# Designing a nanobody against a SWIM zinc finger protein

The target is a SWIM zinc finger family protein from an unclassified Endozoicomonas, possibly just one domain of it. The site spans its N-terminal helical region, a stretch of strands and the neighbouring loops.

Target sequence: MHSLNPDLIDLFRAKTAQRGVDYFRRNKVISLELDDETGILSGQVKGSEGRVYLVDIELNPYPDDPAEDAVSGTCTCPIQFNCKHVCALMLRAEKHFGRGSN

Starting nanobody: EVQLVESGGGLVEAGGSLRLSCVASGLTFSRYAMAWFRQVPGQEREFVSHISWSGRITYYADSVKGRFTISRDNAKNAMYLQMNELKPDDTAVYYCAATSSRNYYPDELESYAFWGQGTQVTVSS

A model of the two together, with the target as the first chain:
Amino acid sequence: MHSLNPDLIDLFRAKTAQRGVDYFRRNKVISLELDDETGILSGQVKGSEGRVYLVDIELNPYPDDPAEDAVSGTCTCPIQFNCKHVCALMLRAEKHFGRGSN
Amino acid sequence: EVQLVESGGGLVEAGGSLRLSCVASGLTFSRYAMAWFRQVPGQEREFVSHISWSGRITYYADSVKGRFTISRDNAKNAMYLQMNELKPDDTAVYYCAATSSRNYYPDELESYAFWGQGTQVTVSS
């Protein structure tokens, strides 16, 4: 389970994606793990206030229709679902795994 | 034809428990993320809980967190909502819903393409 869809930003609302890109660029993602058996992507993302949030993400496991990409992500932050921290983790995973990962 | 059929609603005393079921037909169930919503007359449908395709990722509205548990059995084309510690404020018609989703959020009605008919839950004090 290597590459993520390069259109990840379009899986989130524009405001969420904008904040997620900001967090990714500011290196707020501090850990990243892909469980090859379950396909769950997990990681830690720094929030405001010095907190560290735990994020778990499942991508649509049946991408036989490219138009049906979707994400189900949870976070321990107050927003809890498909928040900016989820977006940031996905962007880090795309950079880490999405191109020529060996 | 896609059909989602809820069952398990009824009358229960406050503090009691109910288990709702949603059985799906006419679709490949494992390809859909699912949710429960509820509606009180005169109000919009309110998000209750969401479950991912495999069931590994779940999400709950704050008002039910810790009391309700969503689950699914893809082999039976079914989703469930275990409701414990019920309160009068949980009285509503409960609907199951399936996404056809792209670029959607689980707590928004427009994320869901298919809906059941609803099952009434009434919690008496």

Numbering runs sequentially along each chain, without an antibody numbering scheme. Every structure and binding outcome here is computed, not measured.

## S52→D

The S52→D mutant is one to drop, as it is predicted to bind far worse than the starting design. In CDR2, S52 hydrogen-bonds to target E58, whereas the mutant has no reliable docked structure. Aspartate probably replaces a useful hydroxyl donor with a charge that repels the glutamate.

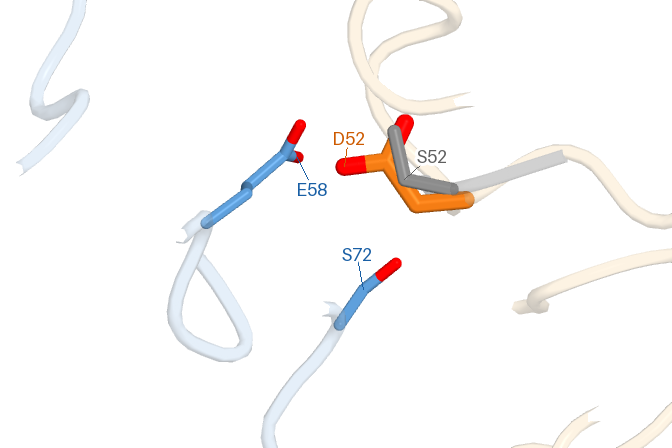
S52→D overlaid on the earlier pose near target E58 and S72, with the old side chain gray, the new one orange and target residues blue. Here and below, any dashes link polar atoms that lie close in one sampled model; the discussion ignores those that don't recur across predictions.

## R31→L + A33→R

R31→L + A33→R is predicted to improve binding greatly, and becomes the running best. Both positions lie in CDR1. Leucine rests against target Y62, as arginine did. A33 had no consistent partner, but R33 hydrogen-bonds to target S72 and the backbone of V71, while binder W53 shifts from target L59 and S72 toward Y62. Arginine's reach is an attractive explanation, though this mutant cannot separate the two mutations.

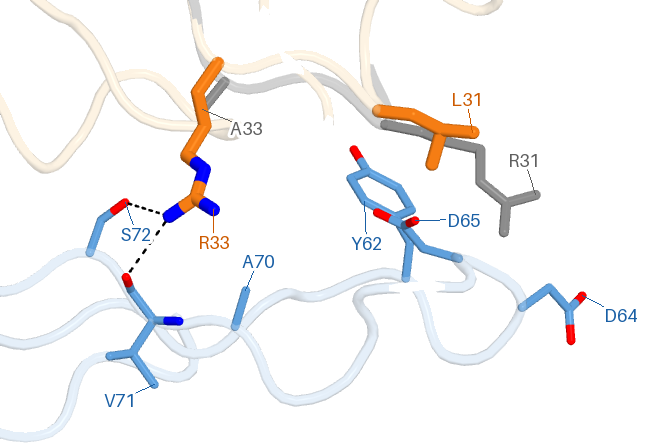
R31→L + A33→R with target Y62, D64, D65, A70, V71 and S72.

## R33→T

For target binding, R33→T is predicted to be inferior to the running best. The hydrogen bonds from position 33 to target V71 and S72 disappear, and threonine finds no lasting contact. Binder Y104 picks up the V71 backbone, evidently without compensating. Threonine is polar but probably too short to bridge the gap.

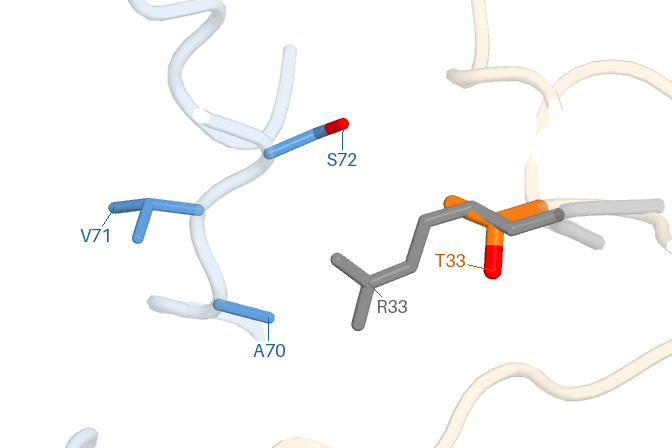
R33→T beside target A70, V71 and S72.

## R102→P + P106→D

Predicted affinity for R102→P + P106→D is severely compromised. In CDR3, R102 forms a salt bridge with target D69, hydrogen-bonds to the D7 backbone and lies along L11 and A67, while P106 touches target F81. The mutant cannot be placed with confidence. Losing the arginine, moving a proline within the loop or putting a charge against an aromatic ring could each be responsible.

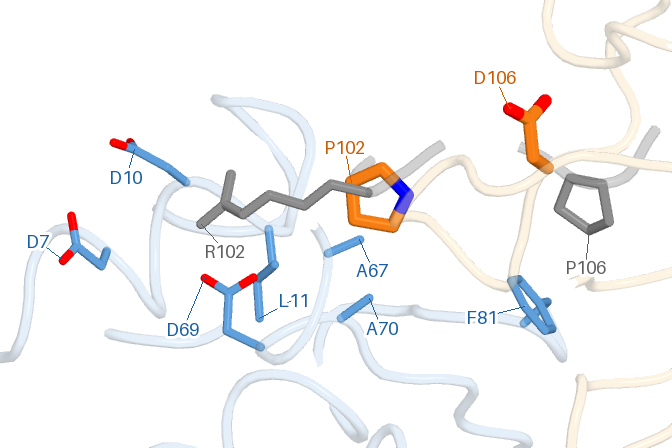
R102→P + P106→D overlaid on the earlier pose, with target D7, D10, L11, A67, D69, A70 and F81.

## I57→Y

The I57→Y mutant is also dropped, with far weaker binding expected. The binder's CDR2 isoleucine sits on the target's strands, against D56, E58, S72 and T74. With tyrosine, no dependable binding mode emerges. This surface seems to accommodate a compact branched side chain much more readily than a long, rigid ring.

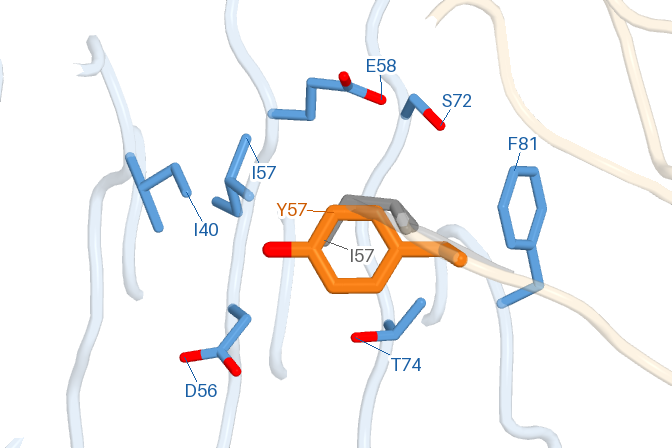
Binder I57→Y among target I40, D56, I57, E58, S72, T74 and F81.

## S30→E

S30→E is expected to impair binding. Serine and glutamate at this CDR1 position both contact target Y62, so the contacts do not explain the loss. That target loop is acidic, which may make another negative charge unwelcome.

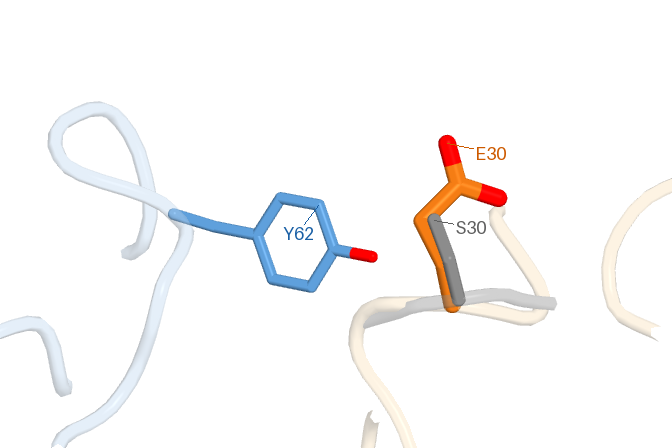
S30→E next to target Y62.

## N103→Y

N103→Y is computed to bind better than the running best, and takes its place. The CDR3 asparagine hydrogen-bonded to the backbone of target D10 and touched L11. Tyrosine gives up that bond but spreads across L11, F12 and R13. Covering these hydrophobic residues and the arginine's stem with a broad ring is plausibly worth more than the polar contact.

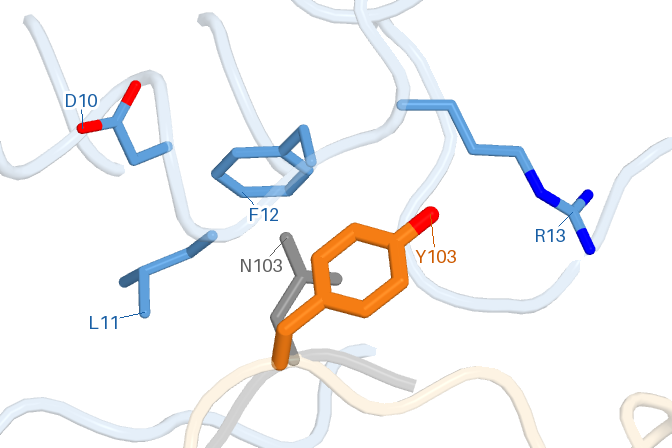
N103→Y with target D10, L11, F12 and R13.

## Y59→L

Modelled affinity for Y59→L is improved, and the mutation joins the running best. At the end of CDR2, leucine meets target Q80 and F81, just as tyrosine did. Elsewhere, hydrogen bonds from binder S30 to target Y62 and binder D62 to target Q80 are lost. The contacts therefore leave the gain unexplained, although the smaller side chain may fit more comfortably.

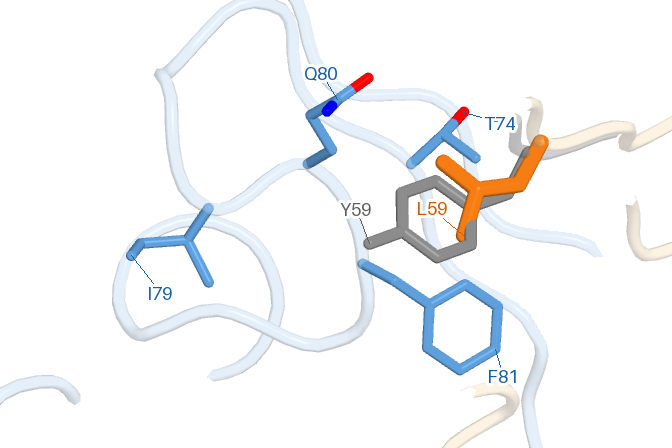
Y59→L near target T74, I79, Q80 and F81.

## S54→K

The S54→K mutant is rejected, being predicted to bind far worse. S54, in CDR2, hydrogen-bonds to target E58 through both backbone and side chain. Lysine keeps the backbone bond, but its side chain lies against target P61 instead. The salt bridge from binder D107 to target R13 also goes. A complementary charge apparently cannot replace a short, well-placed hydroxyl.

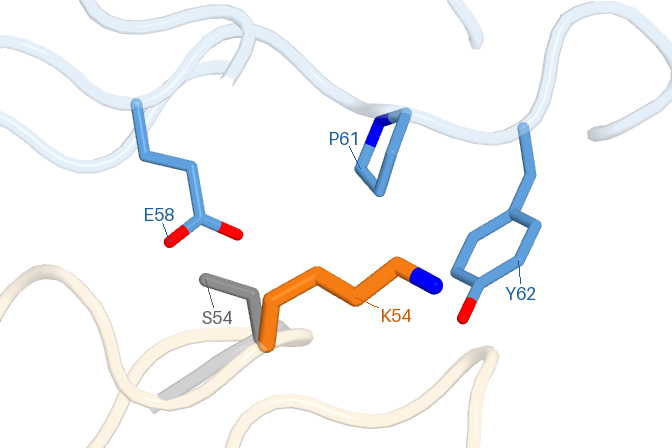
S54→K with target E58, P61 and Y62.

## Y103→N

Y103→N is predicted to weaken binding. The restored asparagine hydrogen-bonds to the backbone of target L11 and touches F12, but no longer reaches R13. Nearby, binder Y105 loses its hold on F12 and the R13 backbone. The ring at 103 may thus help seat the surrounding loop as well as cover the target.

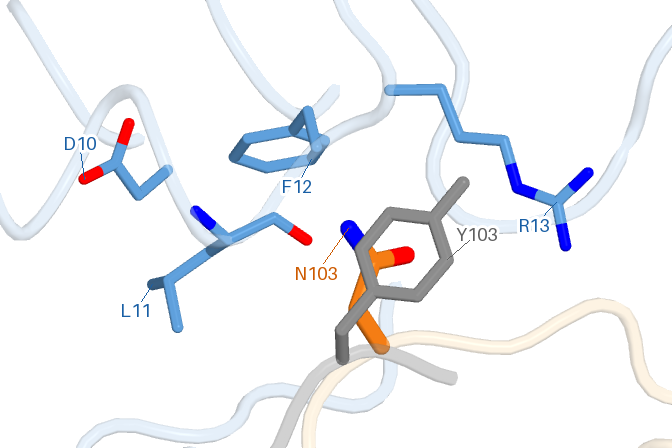
Y103→N beside target D10, L11, F12 and R13.

## R33→A

As a binder, R33→A is expected to fall far below the running best. Alanine cannot make the hydrogen bonds to target V71 and S72, and binder S30 and W53 both lose touch with target Y62. Since L31 is still present, this reversion isolates the arginine as a major contributor. As with threonine, a short side chain seems unable to reach the strand.

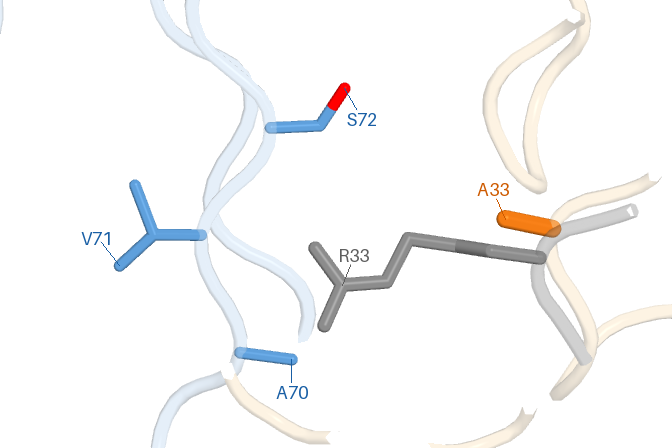
R33→A with target A70, V71 and S72.

## S100→V

Predicted affinity for S100→V is essentially unaltered, and the running best keeps its serine. Either side chain at this CDR3 position only grazes target A67. There is probably too little contact for added hydrophobicity to matter.

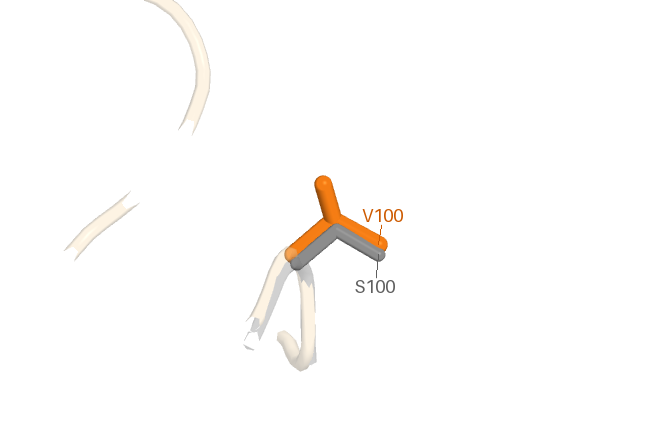
S100→V, with no target residue close enough to be drawn.

## H50→E + R56→F

The H50→E + R56→F mutant is set aside, with weaker binding predicted. In CDR2, H50 rests on target F81, whereas glutamate only brushes F81 and S72. R56 lies against target T38 and I40; phenylalanine keeps I40 and trades T38 for D56. Together the mutations make the binder more negative opposite an acidic surface, which may hurt, but neither can be blamed individually.

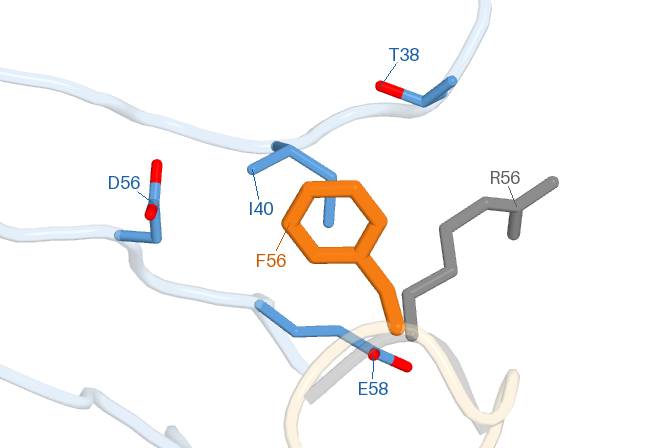
R56→F with target T38, I40, D56 and E58.

## Y103→N + L109→P

Y103→N + L109→P is computed to impair binding severely. Asparagine returns to the backbone of target D10 and to L11, giving up the tyrosine's contacts with F12 and R13. Binder D107 also loses its salt bridge to R13. Neither leucine nor proline at 109 engages the target consistently. Because Y103→N alone costs less, proline likely adds to the damage by altering the shape of CDR3.

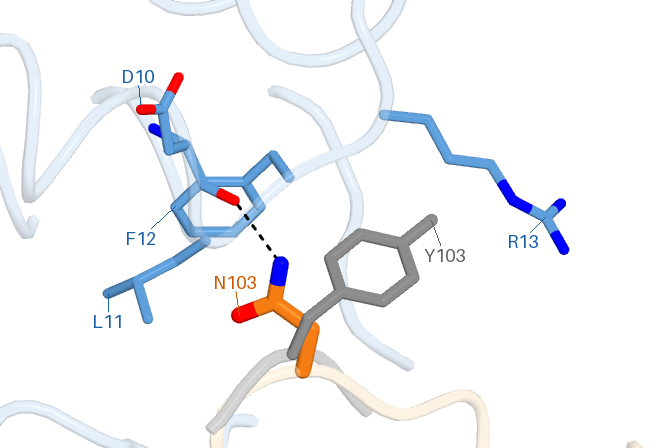
Y103→N near target D10, L11, F12 and R13.

## L31→P

In terms of binding, L31→P is modelled as inferior to the running best. Leucine touches target Y62 and D65, while proline retains only Y62. More distant contacts fade too, including binder H50 with target F81 and binder D107 with target R13. Proline's shorter reach and constrained backbone may shift how CDR1, and with it the whole binder, sits.

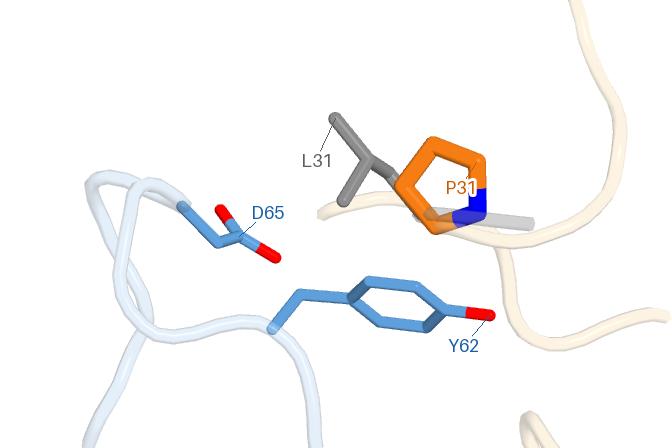
L31→P with target Y62 and D65.

## S54→D

Computed affinity for S54→D is badly compromised. Where serine hydrogen-bonds to target E58, aspartate yields no trustworthy complex. Repulsion from E58 is a likely factor, but lysine also fares poorly here, so the position seems to need a small, neutral donor more than either charge.

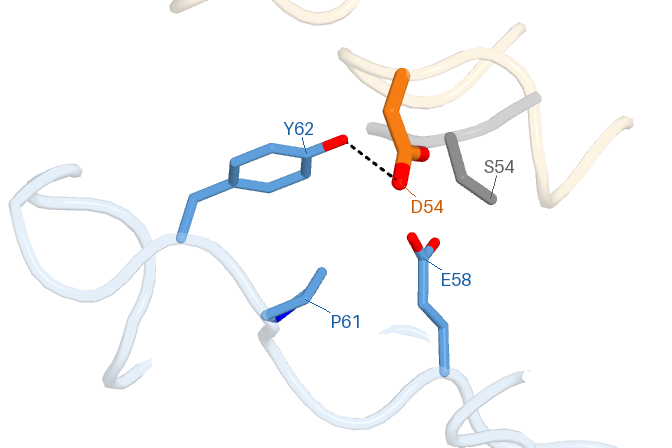
S54→D beside target E58, P61 and Y62.

## P106→N

The P106→N mutant is predicted to bring neither gain nor loss, and proline stays. Asparagine sits against target F81 much as proline does, so the proline ring itself appears dispensable. That does not tell us whether the charged aspartate tried earlier would be tolerated alone.

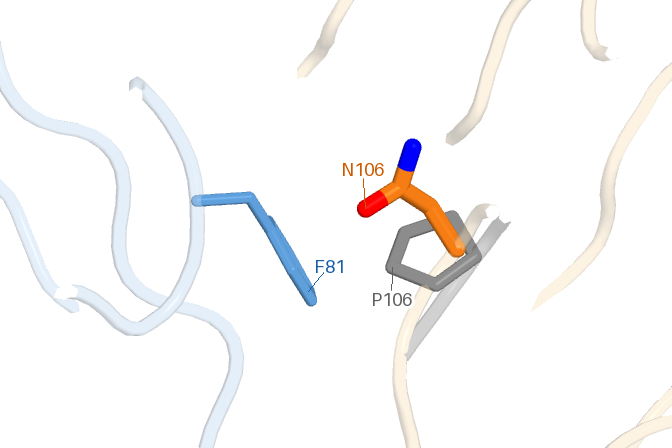
P106→N against target F81.

## The resulting design

The best design overall carries R31→L + A33→R + Y59→L + N103→Y. It is predicted to bind far better than the starting nanobody, with a confidently modelled interface.

Final sequence: EVQLVESGGGLVEAGGSLRLSCVASGLTFSLYRMAWFRQVPGQEREFVSHISWSGRITLYADSVKGRFTISRDNAKNAMYLQMNELKPDDTAVYYCAATSSRYYYPDELESYAFWGQGTQVTVSS

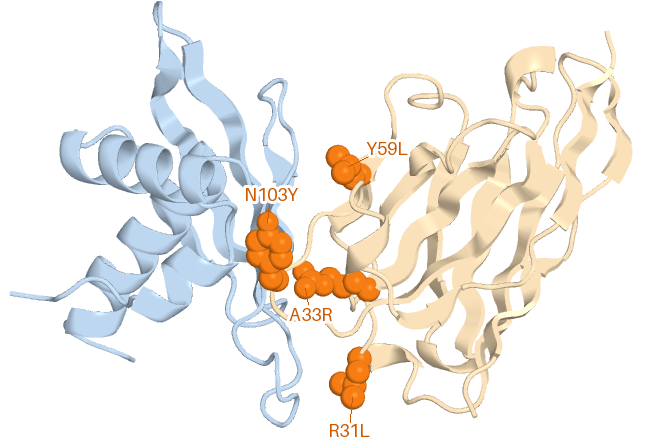
The final complex, with the target pale blue, the binder pale orange and side chains that differ from the start as orange spheres.

## What this target wants from a binder

At the target's strands, the predictions favor a long hydrogen-bond donor, arginine, at binder position 33 to reach V71 and S72. They favor serines at 52 and 54 to engage target E58, and a compact isoleucine at 57. Binder W53 spans target E58, N60 to Y62, A70 and V71, though it is never mutated here.

Over target L11, F12 and R13, the predictions favor an aromatic ring at binder position 103. In the final model, binder Y105 adjoins it, D107 and E108 pair with target R13, and R102 pairs with target D69; none of these is tested alone. The predictions prefer leucine to tyrosine at 59, against target Q80 and F81, and to proline at 31, against target Y62 and D65. Positions 100 and 106 are expected to tolerate valine and asparagine, respectively, without benefit.

The predictions argue against acidic residues at binder positions 30, 52 and 54, lysine at 54, tyrosine at 57, short side chains at 33 and probably proline at 109. Although much of this site is acidic, positive charge appears useful only where the side chain's length and direction suit a partner on the target.